The binder, a nanobody, covers a mostly helical surface of a toxin from Hyphomonas, together with a short strand near the toxin's N terminus. Hydrophobic side chains lie among charged ones across this surface.

Target sequence: MNIDFSREAEADIAAINRNGIRLFGVQQAQKYATEMAEAFRFIAEYPLASPVRNELDRPVRVRLFGSHVILYEIREEVALILRIRHGHEDWSAD

Starting binder: DVQLQASGGGSVQAGGSLRLSCVASQNVYLFVIVGWYRQVPGSQRERVALIIGNFIIYAGSVEGRFTISRDNAKNSIYLQMNNLKPEDSAVYYCRAINDGEYWGQGTQVTVSS

Residues are numbered sequentially along each chain, not by an antibody scheme. All structures and binding outcomes here are predicted by computer, not measured. Edits are made in the binder, and each variant is compared with its parent, the best design so far.

## Variant 1: Y29→T

Y29→T appears to have no effect on predicted binding. In CDR1, Y29 forms a backbone hydrogen bond to target Q30, whereas threonine only grazes that residue. Neither the bond nor the ring seems to contribute much, and the parent stays.

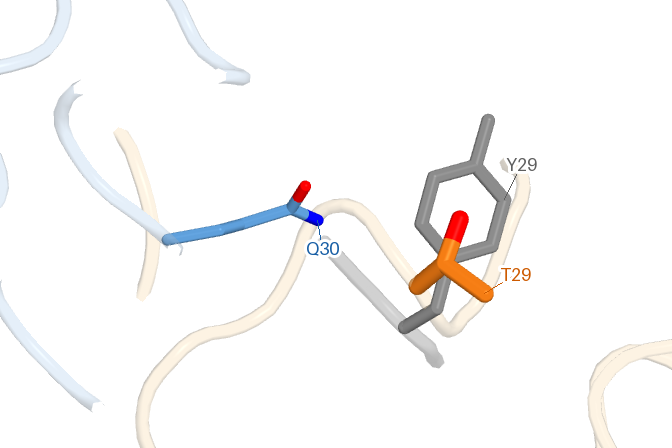
Y29→T beside target Q30, with the old side chain gray, the new one orange and target residues blue. Throughout, dashed lines are the polar contacts of just the one model drawn; the text goes by what most predictions agree on, which may be fewer bonds.

## Variant 2: I52→W + F55→W

When it comes to I52→W + F55→W in CDR2, predicted binding gets worse. W52 keeps isoleucine's contacts with target F5 and I13 and adds M36, A37 and F40, while W55 touches the same residues as phenylalanine did. However, binder N54 loses both hydrogen bonds to target R41. The two bulky rings may crowd the loop out of position.

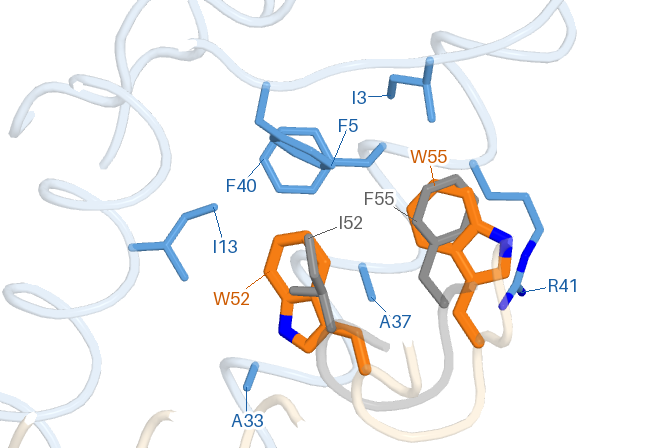
I52→W + F55→W among target F5, I13, A37, F40 and R41.

## Variant 3: F55→Y + D99→F

F55→Y + D99→F yields a binder predicted to be equivalent to the parent. Y55 holds on to target A37, F40 and R41 but lets go of I3. In CDR3, D99 hardly reaches target R18, while F99 rests against R18 and I21 and makes a backbone hydrogen bond to R18. The added contact brings no net benefit, so neither edit is kept.

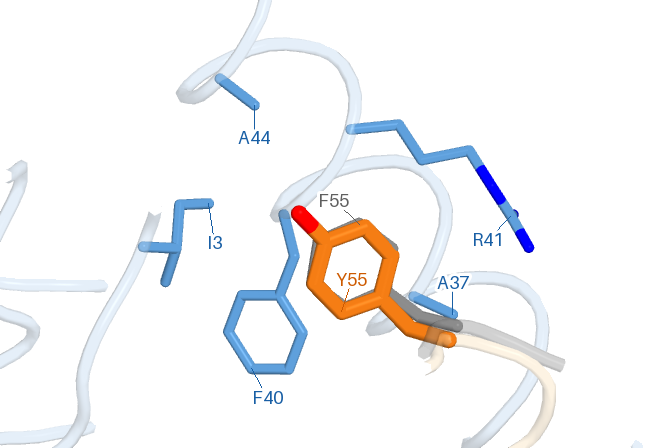
F55→Y near target I3, A37, F40 and R41.

## Variant 4: N54→L + F55→L

Carrying N54→L + F55→L, the binder is impaired in predicted binding. Leucine has no polar side-chain group, and position 54 loses its hydrogen bonds to target R41. The smaller L55 keeps target A37 and F40 but gives up I3 and R41. Either loss could be responsible.

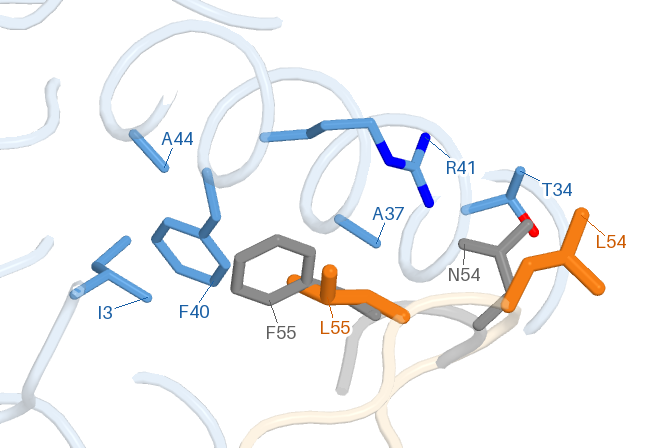
N54→L + F55→L facing target I3, A37, F40 and R41.

## Variant 5: I97→L

I97→L appears to improve binding in the model. This CDR3 residue, which touched target A14, now lies against E10 too. CDR1 also gains contacts: binder Y29 with target V26, V32 with A14, and I33 with E10. Leucine branches farther from the backbone, which may let the surfaces settle together and outweigh the loss of two framework bonds to target E10, from binder Y37 and R47. This variant becomes the parent.

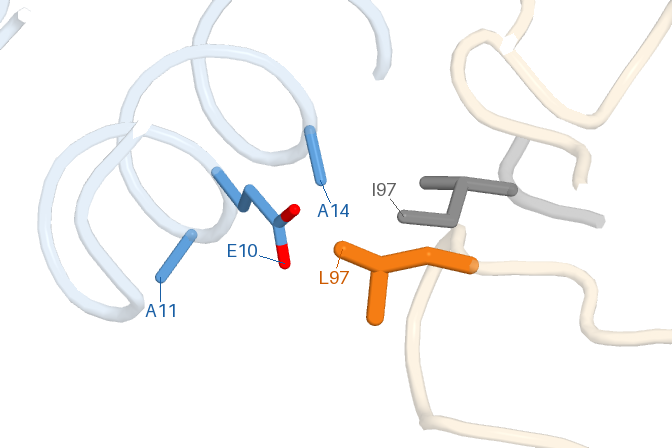
I97→L beside target E10, A11 and A14.

## Variant 6: N54→D

With N54→D, predicted binding stays where it was. Aspartate replaces asparagine's hydrogen bonds to target R41 with a salt bridge, and binder L30 picks up target V26. Either small polar residue seems able to partner the arginine. The parent retains N54.

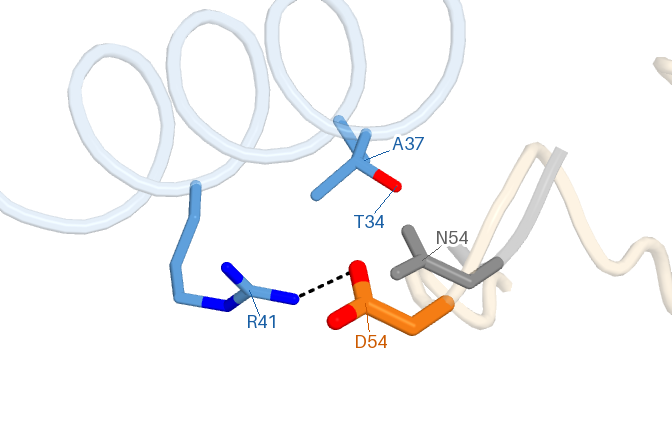
N54→D near target T34, A37 and R41.

## Variant 7: I57→L + R95→N

I57→L + R95→N yields a looser binder, according to the prediction. In CDR2, L57 sits against target F5 just as isoleucine did. In CDR3, the short, neutral N95 loses arginine's salt bridge to target E10 and finds no stable partner. Binder V32 also moves from target I13 and A14 toward I21 and A29. The missing bridge is the likelier cause, though it is not tested alone.

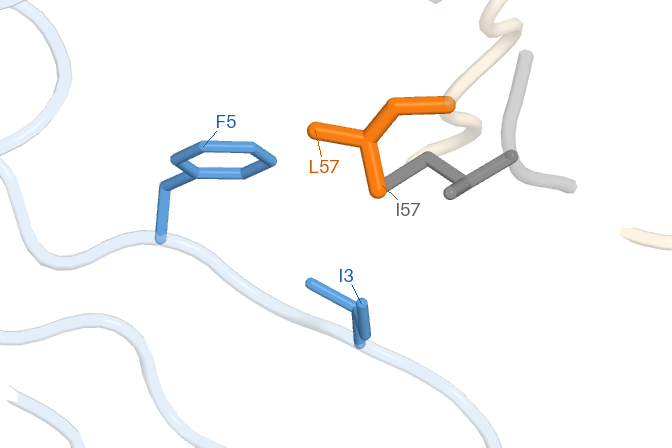
I57→L beside target I3 and F5.

## Variant 8: I33→R + N54→T

Carrying I33→R + N54→T, the binder is severely impaired in predicted binding. No reliable bound arrangement emerges, so there are no new contacts to interpret. In the parent, CDR1's I33 lies against target E10 and I13, and N54 bonds to target R41. A long, charged arginine may fit poorly against I13, but the threonine could also be at fault.

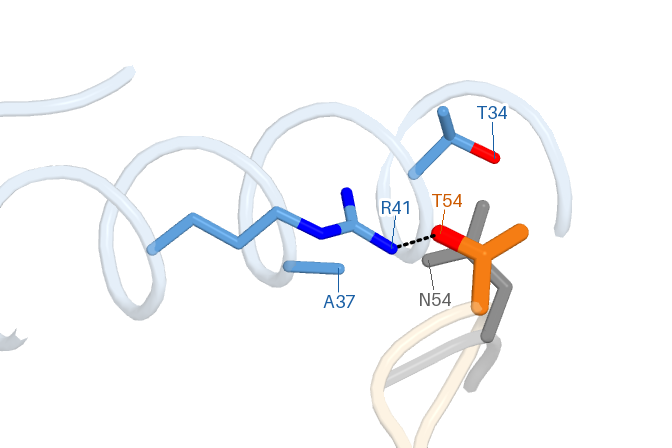
N54→T with target T34, A37 and R41.

## Variant 9: F55→Y

F55→Y, now on its own, appears to leave predicted binding unchanged. Tyrosine preserves the ring's contacts with target I3, A37, F40 and R41, dropping only F5. The hydroxyl seems tolerated without adding anything, and the parent stays.

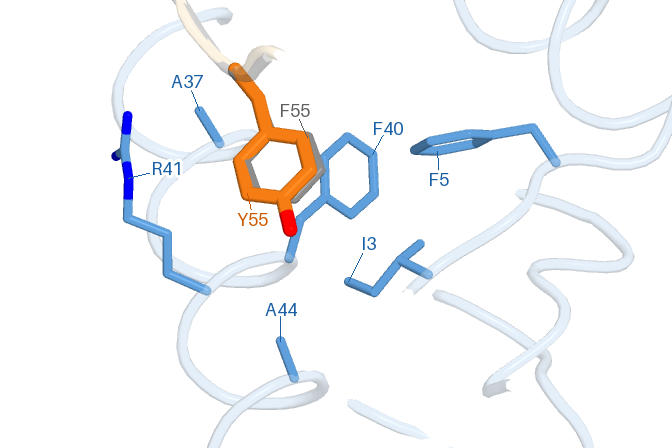
F55→Y among target I3, F5, A37, F40 and R41.

## Variant 10: G53→A + F55→L

When it comes to G53→A + F55→L, predicted binding gets better. Glycine scarcely reaches target A33, and alanine's methyl group now rests against it. L55 keeps target F5, F40 and R41 while releasing I3 and A37. Filling a small gap at 53 plausibly helps, although the two edits cannot be separated. Both are carried forward. Since F55→L also appeared in variant 4, that setback now points more toward N54→L.

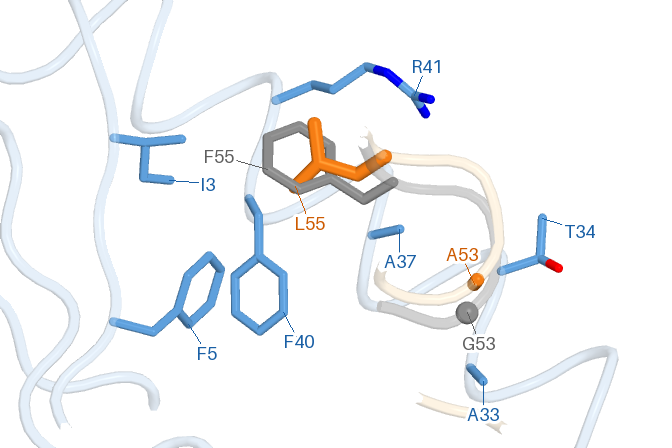
G53→A + F55→L against target F5, A33, F40 and R41.

## Variant 11: A53→T + R95→N

A53→T + R95→N yields a much looser binder in the prediction. T53 still touches target A33, but binder N54 loses its backbone hydrogen bond to target R41, and N95 again forfeits the salt bridge to target E10. A branched side chain at 53 may disturb CDR2, compounding the loss in CDR3.

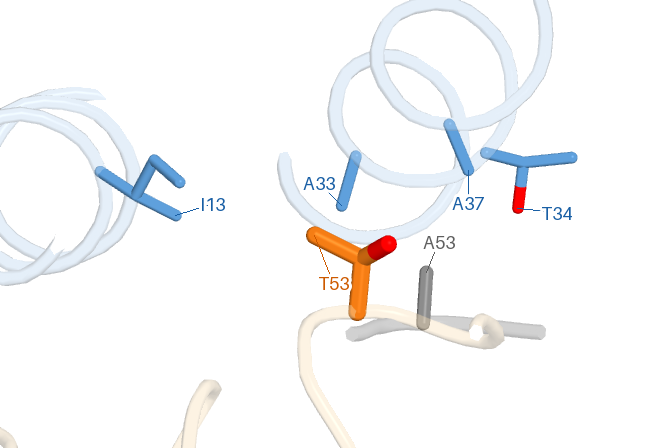
A53→T near target A33, T34 and A37.

## Variant 12: V32→W + R95→Y

Carrying V32→W + R95→Y, the binder falls far below the parent in predicted binding. CDR1's V32 nestles against target I13, A14 and N17. Tryptophan instead hydrogen-bonds to N17 and spreads over I21, V26, Q30 and A33. Y95 makes no lasting contact in place of the bridge to target E10, and binder I33 loses target E10 and I13. The new peripheral contacts apparently cannot replace these central ones.

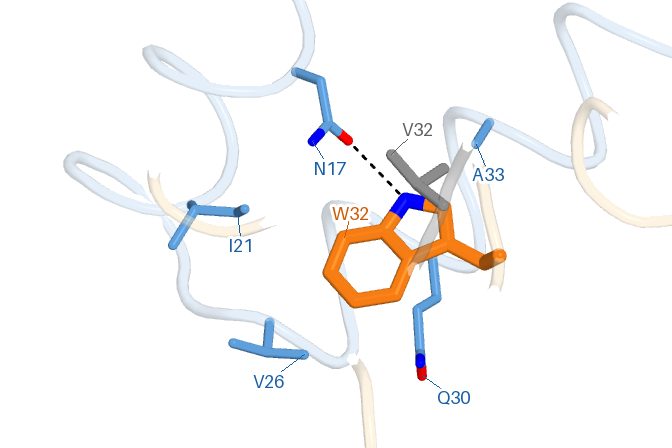
V32→W near target N17, I21, V26, Q30 and A33, with the old binder laid onto the new pose.

## Variant 13: R95→Y + D99→E

R95→Y + D99→E appears to impair predicted binding greatly. Y95 merely brushes target A14, and position 99 trades a faint contact with target R18 for one with I21. The binder shifts: CDR1 gains backbone hydrogen bonds to target Q30, but binder V32 and I33 both leave target I13. This suggests that the missing R95 bridge to target E10 helps hold the binder in register.

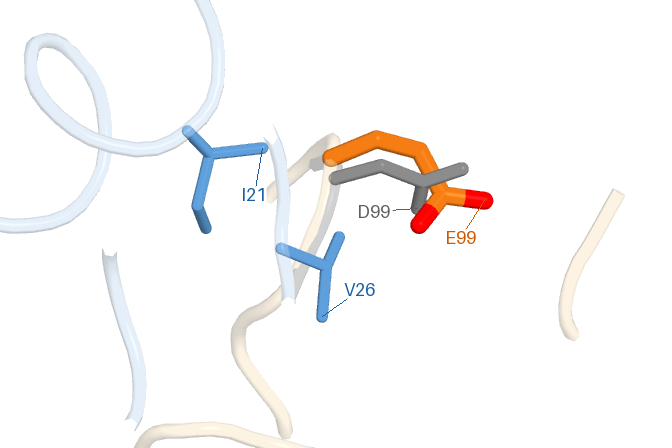
D99→E near target I21 and V26, with the old binder laid onto the new pose.

## Variant 14: L55→E

With L55→E, predicted binding gets much worse. Glutamate forms a salt bridge with target R41 and touches A37, but abandons leucine's contacts with F5 and F40. Binder N54 loses its backbone bond to R41, and binder I52 leaves target I13 and gains F40. This single edit suggests that a salt bridge cannot repay the cost of putting a charge on this hydrophobic patch.

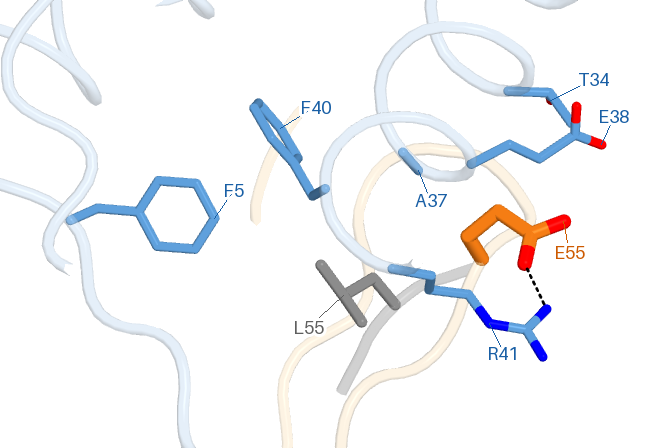
L55→E among target F5, A37, F40 and R41.

## Variant 15: L30→M + N54→M

L30→M + N54→M yields a binder predicted to be looser than the parent. In CDR1, L30 has no consistent partner, and methionine only skims target N17 and I21. M54 leans on target T34 and gives up the hydrogen bonds to R41, which is probably the more costly change.

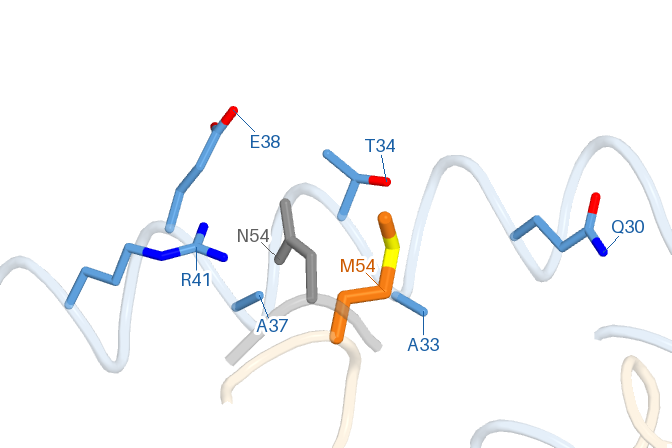
N54→M near target T34, A37 and R41.

## Variant 16: I52→F + N54→K

Carrying I52→F + N54→K, the binder is weaker in predicted binding. F52 keeps target I13 and reaches A33, M36, A37 and F40, but leaves F5. K54 touches target T34 and retains only the backbone bond to R41, bringing a positive charge near that arginine. Binder L55 also loses target F5 and R41. Crowding, charge repulsion or both may be responsible.

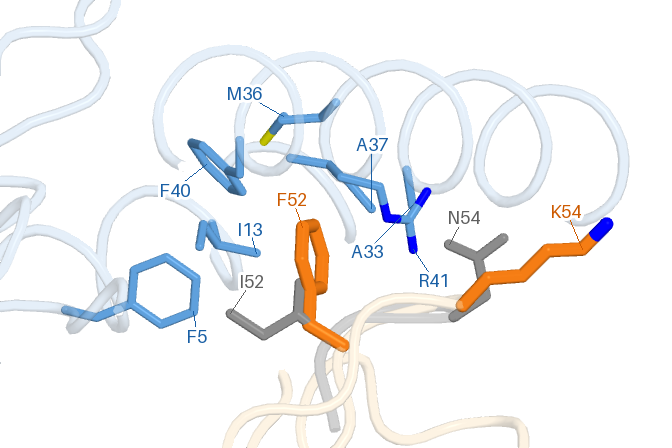
I52→F + N54→K among target F5, I13, M36, F40 and R41.

## Variant 17: Y29→L + I52→V

Y29→L + I52→V appears to improve predicted binding. Y29 has no stable contact in this parent, and leucine just grazes target Q30. Valine, one carbon smaller than isoleucine, keeps target F5 and I13. The contacts do not explain the gain or show which edit provides it. Both are kept.

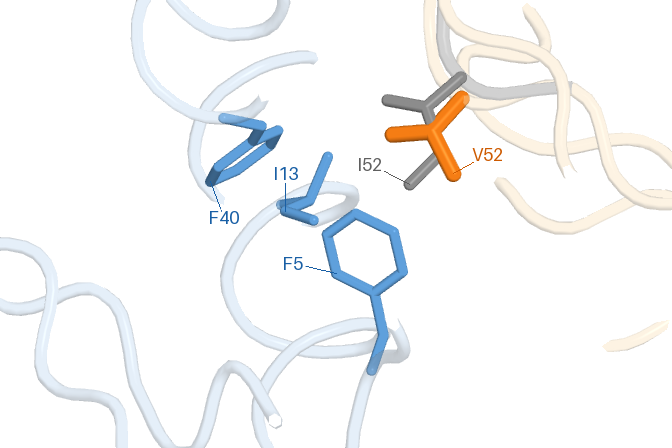
I52→V beside target F5, I13 and F40.

## What this target wants

The best design carries Y29→L + I52→V + G53→A + F55→L + I97→L. It is predicted to bind far better than the starting binder, with a confidently modelled interface.

Final binder: DVQLQASGGGSVQAGGSLRLSCVASQNVLLFVIVGWYRQVPGSQRERVALIVANLIIYAGSVEGRFTISRDNAKNSIYLQMNNLKPEDSAVYYCRALNDGEYWGQGTQVTVSS

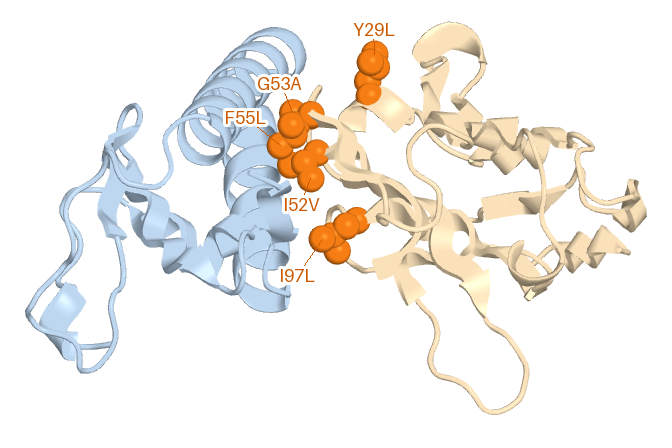
The final complex, with the target pale blue, the binder pale orange and side chains that differ from the start as orange spheres.

The predictions favor compact hydrophobic side chains across the center of the site. Binder V32 and I33 cover target I13, with V32 also reaching A14 and N17. Binder V52, L55 and I57 share the patch formed by target I3, F5, I13 and F40, while binder A53 meets target A33. Leucine at binder position 97, against target E10 and A14, is the only improvement traced to a single edit.

They also favor keeping two polar anchors: binder R95 paired with target E10, and asparagine or aspartate at binder position 54 paired with target R41. Every variant lacking either fares worse, although each also carries a second edit. The final model has further salt bridges, from binder R47 to target D4 and from binder E101 to target R7, whose value is untested.

The clearest thing to avoid is a negative charge at binder position 55, where leucine and phenylalanine serve and tyrosine is tolerated. Paired edits also caution against large rings at 32 or 52, arginine at 33 and threonine at 53. On this surface, the predictions favor a close fit that preserves the anchors over bulk that simply touches more of the target.